# Design review: a helical minibinder for a Photorhabdus protein

The target, a protein or protein domain from Photorhabdus luminescens subsp. laumondii TTO1: MERKLSNTRNKPAINIIAGVTNIKSIYNKVPCKVVVEHGYVARKRFSVDKMSEWHGDLWAPWIGDKYEPNKAIHIYTERGFKSEFEFNIWIFQDYWNPPNENAVKYSINREFTYDNALEIPGNNRGGGNKILTLNFNDNNIDLEMI

The 73-residue starting binder: SRELIKEFAKILDQADELVEYLEENGLTELASGFIEKSEEILQKAVEAGSADEMEEVMDEFREAIELFRELAQ

Folding the sequences together gives this model.
Amino acid sequence: MERKLSNTRNKPAINIIAGVTNIKSIYNKVPCKVVVEHGYVARKRFSVDKMSEWHGDLWAPWIGDKYEPNKAIHIYTERGFKSEFEFNIWIFQDYWNPPNENAVKYSINREFTYDNALEIPGNNRGGGNKILTLNFNDNNIDLEMI
Amino acid sequence: SRELIKEFAKILDQADELVEYLEENGLTELASGFIEKSEEILQKAVEAGSADEMEEVMDEFREAIELFRELAQ
């Protein structure tokens, strides 16, 4: 192979790594319980009580176009119990889209959509261990990632 | 780089399918062991700092899938 090549080459850093994002904690600041479903591995399903937190390992699935199966993490409130709050958040790690490149993105729609997903504000790139916070203000969901 | 990530996503899809297969066939202890192994390997992927390291992680994952498929026979 190319074992003779110098380590001093002046090339752009190869940033093909490590796109794997592990959500280690979810802080639920929404005033209701949410359910979380995960698409990797073993499709976890758990709840986070209102104003509470969860700690564990939640691996963000990679999705790179709208034709791939919906593997996104799904965070939602259960309907039908007089809940005044109904939302569906879909979270995934985009491995394709400019401006690039392993951003963790979300959409808030009844169904998953790859198009028009937005980057989660904060430290959403580079893979690694992350913390997700769900904020809720006047029927608006604000996400942040650290 | 996109091809590497796409390949890894395929491996993860295969891992999900294996877990589903094991659970559907009542092999719950084997499924639990594979899940633990898979999460260990995924943590190595989080720590990988190069394409070569990621390829090593992917190879480890493929070997685990193959092993647990054989154990399921």
């Amino acid at each position: 192979m190319e074992r003779k090549l110098s380590n001093t080459r002046n090339k752009p850093a190869i940033n093909i790594i490590a796109g794997v994002t592990n959500i280690k904690s979810i802080y639920n600041k929404v005033p209701c319980k949410v359910v979380v479903e995960h698409g990797y591995v073993a499709r976890k399903r758990f709840s986070v009580d209102k104003m509470s937190e969860w700690h564990g390992d939640l691996w963000a699935p990679w999705i790179g176009d709208k034709y791939e199966p919906n593997k996104a993490i799904h965070i939602y409130t259960e309907r039908g119990f007089k809940s005044e709050f109904e939302f569906n958040i879909w979270i995934f790690q985009d491995y394709w889209n400019p401006p690039n490149e392993n951003a963790v993105k979300y959409s808030i729609n009844r169904e998953f959509t790859y198009d028009n997903a937005l980057e989660i504000p904060g430290n959403n790139r580079g893979g690694g261990n992350k913390i997700l916070t769900l904020n809720f203000n006047d029927n608006n969901i604000d996400l942040e990632m650290i | 780089s996109r091809e590497l990530i796409k390949e890894f996503a395929k491996i993860l899809d295969q891992a999900d399918e294996l877990v589903e297969y094991l659970e559907e066939n009542g092999l719950t202890e084997l499924a639990s062991g594979f899940i633990e192994k898979s999460e260990e390997i995924l943590q190595k992927a989080v720590e990988a700092g190069s394409a070569d390291e990621m390829e090593e992680v992917m190879d480890e994952f493929r070997e685990a899938i193959e092993l647990f498929r054989e154990l399921a026979q």

The site consisted mostly of target loops, with exposed aromatics (Tyr40, Trp59, Trp62, Tyr95), small nonpolar residues (Ala18, Val20, Val41, Ala42) and charged groups (Arg43, Lys44, Asp57, Lys71). The binder met it mainly through its first two helices.

All structures and outcomes here were computed by predicting the complex, and nothing was measured in a lab. Each trial mutated the parent sequence, meaning the best binder up to that point, and was compared with it.

## Trial 1

With Asp16→Gln and Val46→Ala, computed binding went down. Asp16 had lain against target Tyr40 and hydrogen-bonded to the backbone of Ala42, whereas Gln16 met Trp59 in a different pose. Ala46 lost valine's contacts with target Val20, Trp59 and Gly128. Either loss could have dislodged the binder, and the pair was dropped.

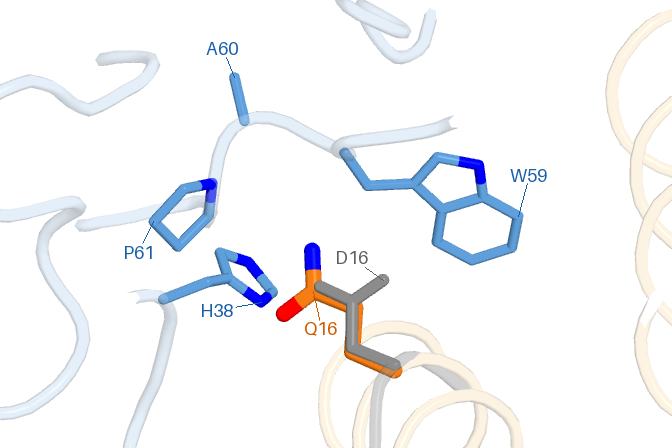
Asp16→Gln near target His38, Trp59 and Pro61, with the old binder laid onto the new pose, the old side chain gray, the new one orange and target residues blue. Each close-up shows one of several predicted models, with close polar atoms joined by dashes; the discussion ignores those that don't recur across predictions.

## Trial 2

Ala9→Tyr with Val46→Trp ranked far lower. Tyr9 reached target Tyr40, Trp62 and the Ala60 backbone, but Trp46 left Val20 and Gly128 for Asn22, keeping Trp59. The pose shifted, pulling binder Phe8 and Leu12 off target Trp62. Two large rings may have been more than the interface could hold.

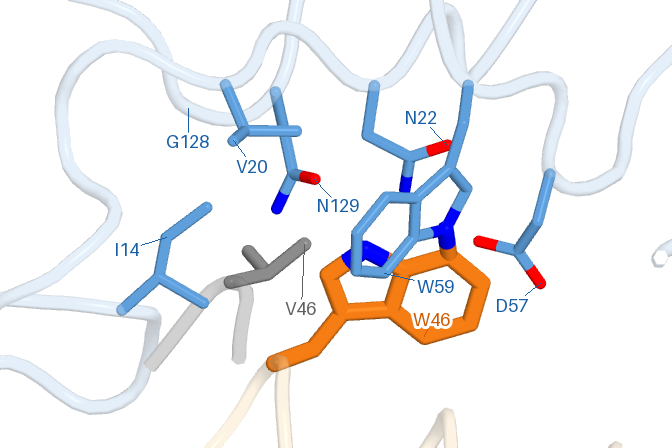
Val46→Trp among target Val20, Asn22, Trp59 and Gly128.

## Trial 3

Predicted affinity was much lower with Glu39→Arg and Gln43→Arg. The binder could no longer be placed reliably, so there were no new contacts to read. Glu39 had formed a salt bridge with target Lys44, and reversing its charge plausibly turned attraction into repulsion.

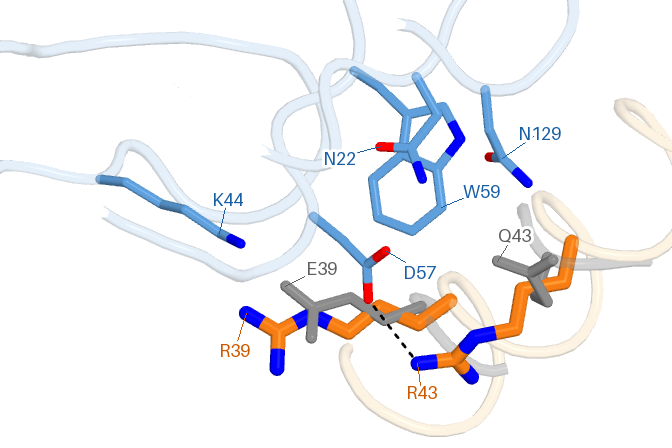
Glu39→Arg and Gln43→Arg with target Lys44, Asp57 and Trp59.

## Trial 4

Ser38→Gln left computed binding about level. Serine had only grazed target Val41, while the longer glutamine rested on it and hydrogen-bonded to its backbone. Other contacts disappeared, including binder Ala15 with that same valine, perhaps cancelling the gain. Ser38 stayed.

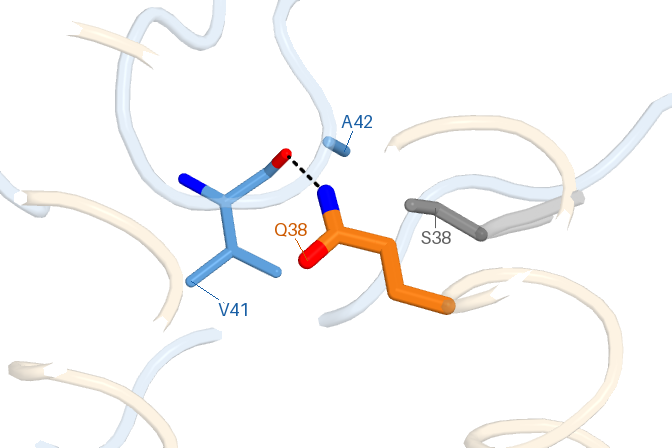
Ser38→Gln beside target Val41 and Ala42.

## Trial 5

Gln43→Arg alone ranked higher and was carried forward. Glutamine had made little contact, but the long, positive arginine formed a salt bridge with target Asp57, a likely source of the gain. Binder Leu12 also reached target Trp59. This pointed to Glu39→Arg as the harmful mutation in trial 3.

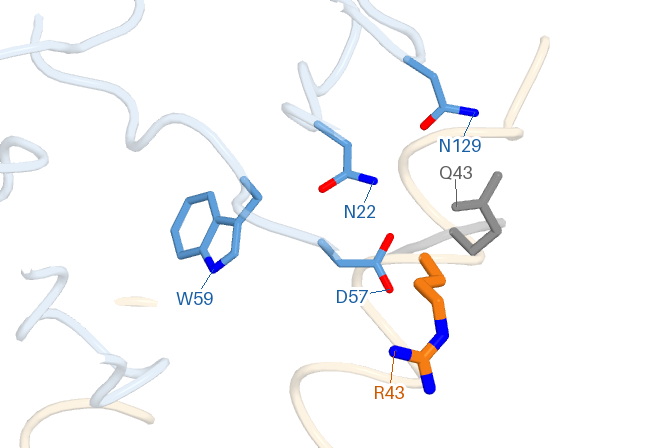
Gln43→Arg near target Asn22, Asp57 and Trp59.

## Trial 6

Computed binding fell sharply with Leu42→Asp, and no dependable pose remained. Leucine had covered target Trp59. A short carboxylate is costly to strip of water and was probably a poor partner for that ring.

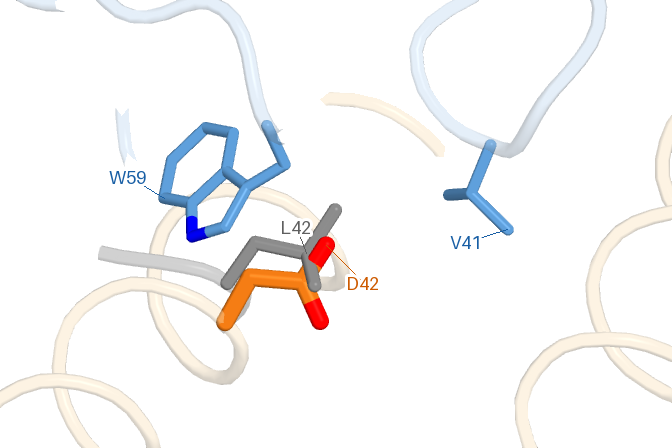
Leu42→Asp beside target Val41 and Trp59.

## Trial 7

Leu12→Tyr lowered predicted affinity. Leucine had touched target Tyr40 and Trp59; tyrosine kept Tyr40 but exchanged Trp59 for Val41, which binder Ala15 then lost. The rigid ring seemed to fit among the target's aromatics less well than leucine.

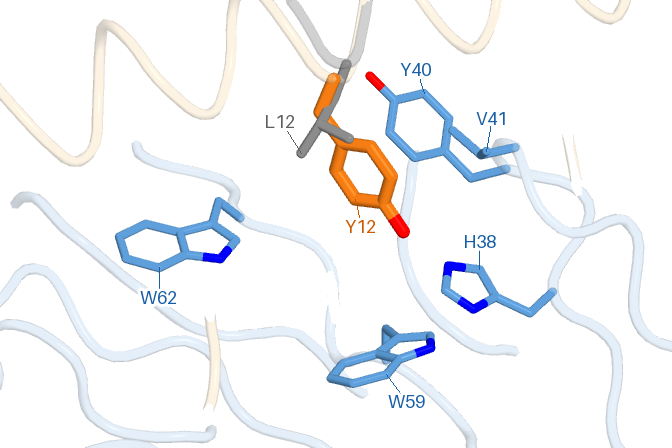
Leu12→Tyr among target Tyr40, Val41, Trp59 and Trp62.

## Trial 8

Val19→Met with Val46→His ranked much lower. Met19 met target Val41 instead of Arg43, and His46 kept Gly128 but lost Val20 and Asn22. The pose moved, and binder Asp13 and Asp16 lost hydrogen bonds to target Tyr40 and Val41. Either larger side chain could have displaced the helices.

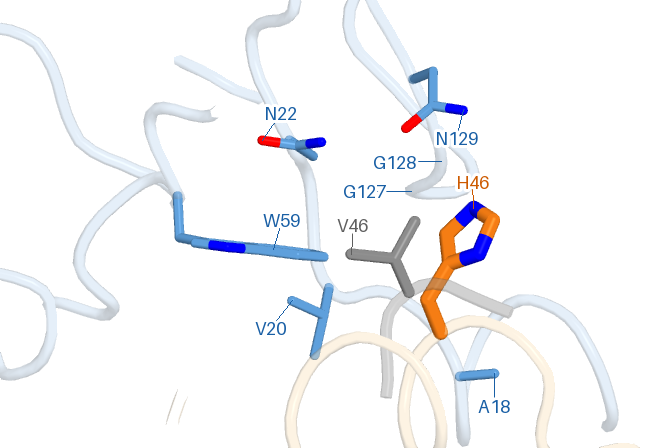
Val46→His near target Val20, Asn22 and Gly128.

## Trial 9

Computed binding went up with Ala9→Leu and Ser50→Asp, and both entered the parent sequence. Alanine had only brushed target Tyr40, whereas leucine settled against Trp62 and Tyr95. Binder position 50 stayed at the fringe, near target Ile17. The added nonpolar packing was the likelier explanation, although neither mutation was tested alone.

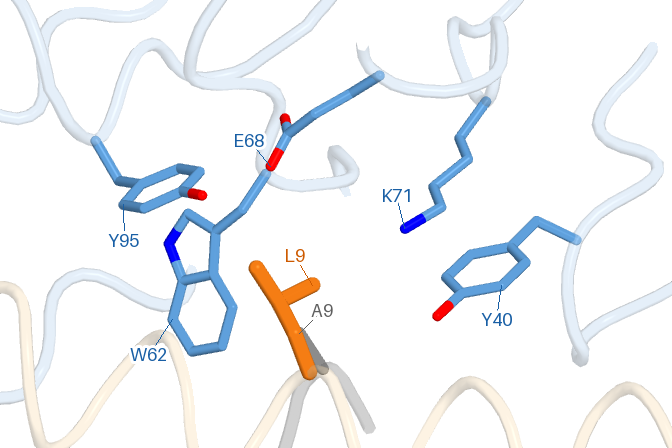
Ala9→Leu near target Tyr40, Trp62 and Tyr95.

## Trial 10

Predicted affinity was far lower for Leu12→Val with Glu23→Tyr. The shorter valine still touched target Tyr40 and Trp59 but no longer reached Trp62. Tyr23 gave up glutamate's salt bridge with target Arg43. Both the lost packing and the lost charge pair may have contributed.

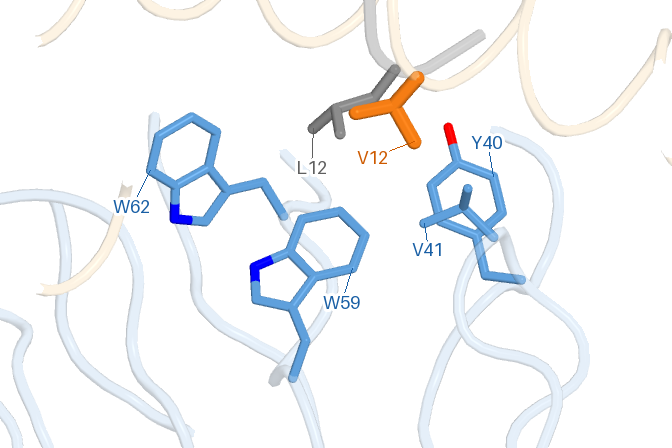
Leu12→Val among target Tyr40, Trp59 and Trp62.

## Trial 11

Phe8→Leu and Val19→Asp sent computed binding steeply down. Leu8 kept the contact with target Trp62, but Asp19 found no lasting partner where valine had leaned on target Arg43. The pose shifted, and binder Leu12 left target Tyr40. Placing an acid near an arginine had not been enough to make a salt bridge.

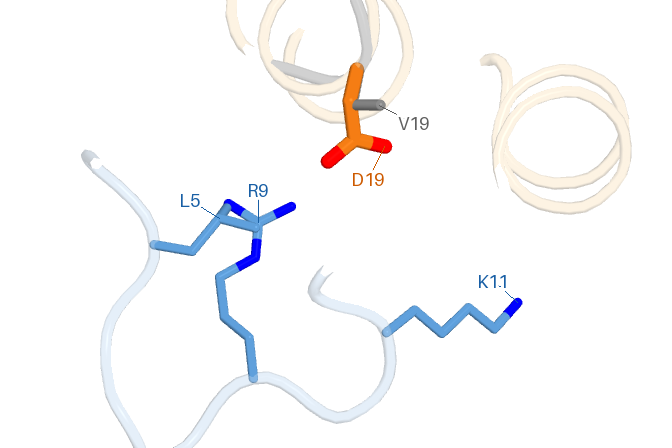
Val19→Asp with target Leu5, Arg9 and Lys11, the old binder laid onto the new pose.

## Trial 12

Asp13→Glu with Asp16→Ala ranked far lower. Glu13 kept the charge but lost the hydrogen bonds to target Tyr40. Ala16 could make neither aspartate's hydrogen bond to the target's Val41 backbone nor its salt bridge with target Arg43. The two short acids had apparently anchored the first helix to this loop.

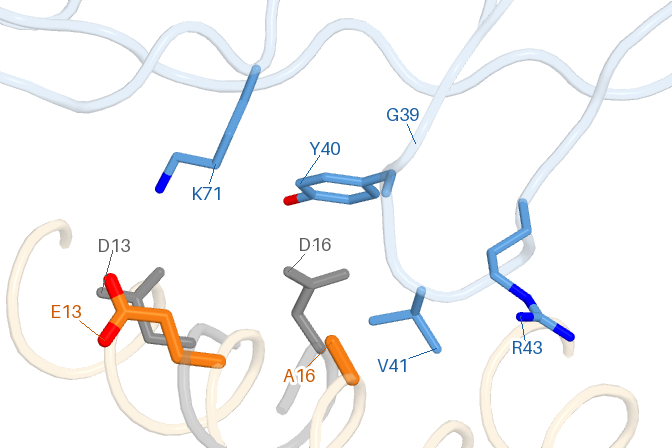
Asp13→Glu and Asp16→Ala beside target Tyr40, Val41 and Arg43.

## Trial 13

Predicted affinity dropped a long way with Asp16→Thr and Val46→Gln. Threonine preserved the hydrogen bond to the target's Val41 backbone but, being neutral, lost the salt bridge with target Arg43. Gln46 gained a hydrogen bond to the backbone of target Val20 while leaving Asn22 and Gly128. That new bond evidently did not offset the losses.

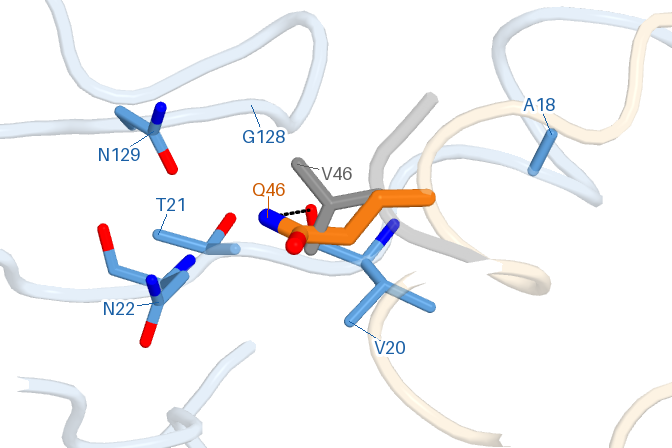
Val46→Gln near target Val20, Asn22 and Gly128.

## Trial 14

Arg43→Asn on the binder ranked lower. The salt bridge with target Asp57 gave way to faint contact with Asp57 and Asn22. Asparagine was probably too short to engage this spot, and it carried no charge to help.

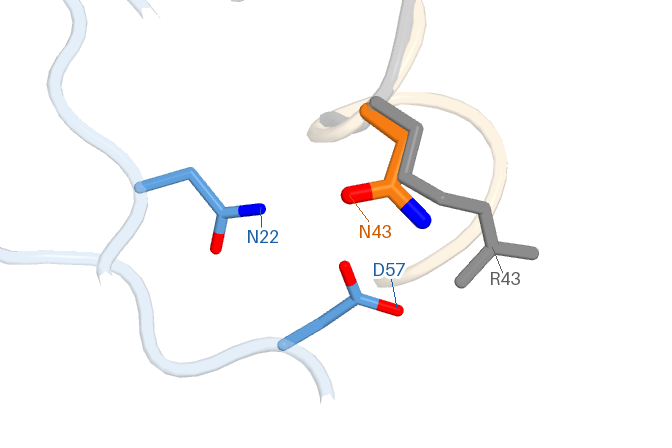
Binder Arg43→Asn near target Asn22 and Asp57.

## Trial 15

Arg2→Thr with Val46→Ala raised computed binding and became the parent sequence. Thr2 gave up arginine's contacts with target Trp96 and Pro99, while Ala46 kept all of valine's partners: Val20, Asn22 and Gly128. Binder Ile5 gained target Ala18, and binder Phe8 gained target Val20.

A smaller residue at 46 may have let the helices sit closer, though its effect was not isolated. Ala46 had also appeared in the lower-ranked trial 1, but alongside Gln16 and in an earlier background.

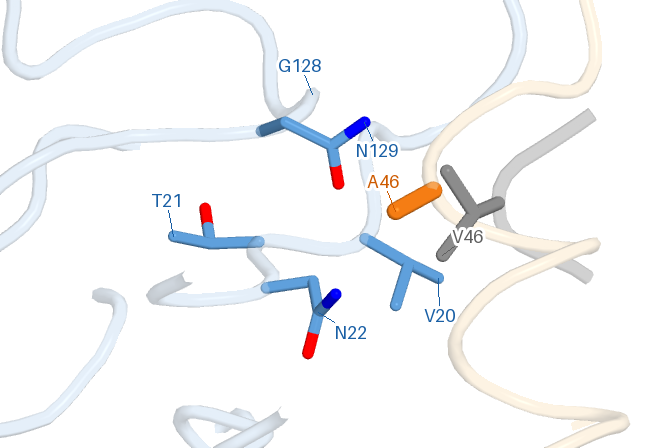
Val46→Ala beside target Val20, Asn22 and Gly128.

## Trial 16

With Ala46→Leu, predicted affinity was much lower. Leucine kept the same target partners and added a backbone hydrogen bond to Asn15, but neighboring binder Ala45 came off target Val20. The contacts alone did not explain so large a drop. Crowding was a reasonable inference, since every trial with a residue larger than valine here had ranked far lower.

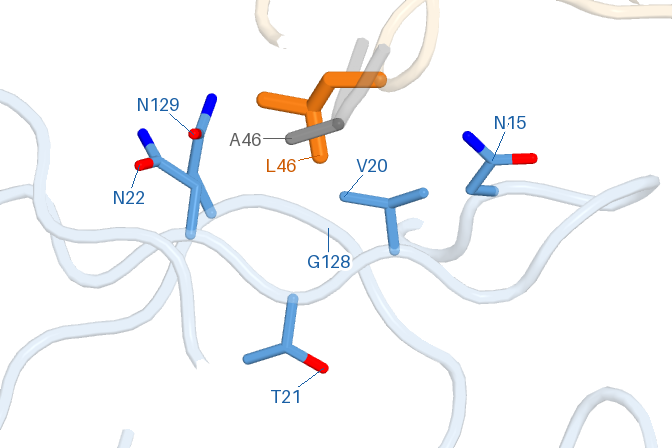
Ala46→Leu near target Asn15, Val20, Asn22 and Gly128.

## Trial 17

Ile5→Met with Arg43→Gln ranked about even and was not kept. Met5 held target Trp62 and Tyr95 but lost Ala18. Gln43 still lay against target Asp57, without a salt bridge. The contacts did not show why these losses cost so little; the bridge may have mattered less in this background, or methionine may have compensated.

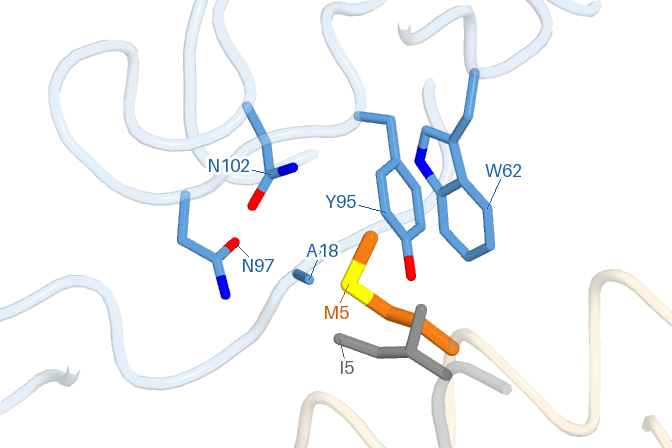
Ile5→Met near target Ala18, Trp62 and Tyr95.

## Trial 18

Computed binding went far down with Glu23→Lys and Leu42→Asp, leaving no trustworthy pose. Asp42 alone had done the same in trial 6. Lys23 replaced the acidic partner of target Arg43 with a like charge, which was probably unfavorable, but its share could not be separated.

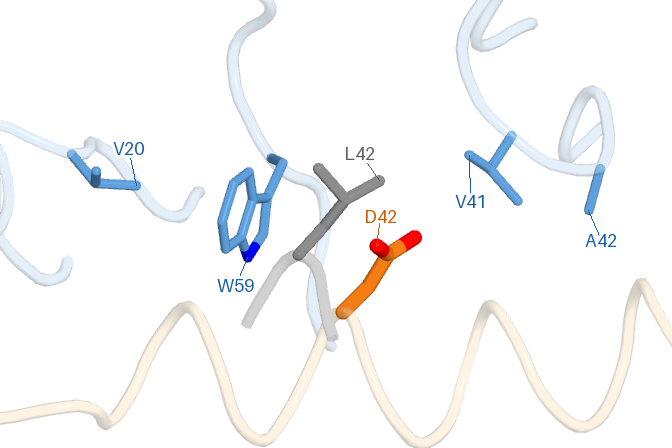
Leu42→Asp near target Val20, Val41 and Trp59.

## The final design

The best design came from trial 15: STELIKEFLKILDQADELVEYLEENGLTELASGFIEKSEEILRKAAEAGDADEMEEVMDEFREAIELFRELAQ

It carried Arg2→Thr, Ala9→Leu, Gln43→Arg, Val46→Ala and Ser50→Asp. It ranked far higher than the start, and its interface was predicted with confidence.

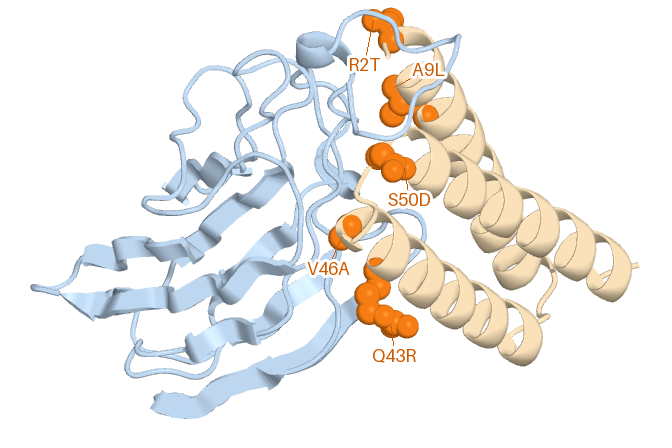
The whole final complex, with the target pale blue, the binder pale orange and the side chains that differ from the start as orange spheres.

## What this target wants

The predictions favored a nonpolar face over the target's aromatics: binder Ile5, Phe8 and Leu9 around Trp62 and Tyr95, Leu12 among Tyr40, Trp59 and Trp62, and Leu42 on Trp59. Binder position 46 did best with a small residue against target Val20, Asn22 and Gly128.

Around that core, they favored matched polar groups. Binder Asp13 hydrogen-bonded to target Tyr40, while Asp16 and Glu23 paired with target Arg43 and Val19 rested against it. Binder Glu39 paired with target Lys44, and binder Arg43 with target Asp57, although that last bridge was not always needed.

The clearest things to avoid, by these predictions, were aspartate at binder position 42, bulk at 46, tyrosine at 12 and a positive charge at 39. Replacing Asp13, Asp16, Val19 or Glu23 also went with lower predicted affinity, though only in paired mutations. An added hydrogen bond did not by itself signal a better design when existing packing was lost.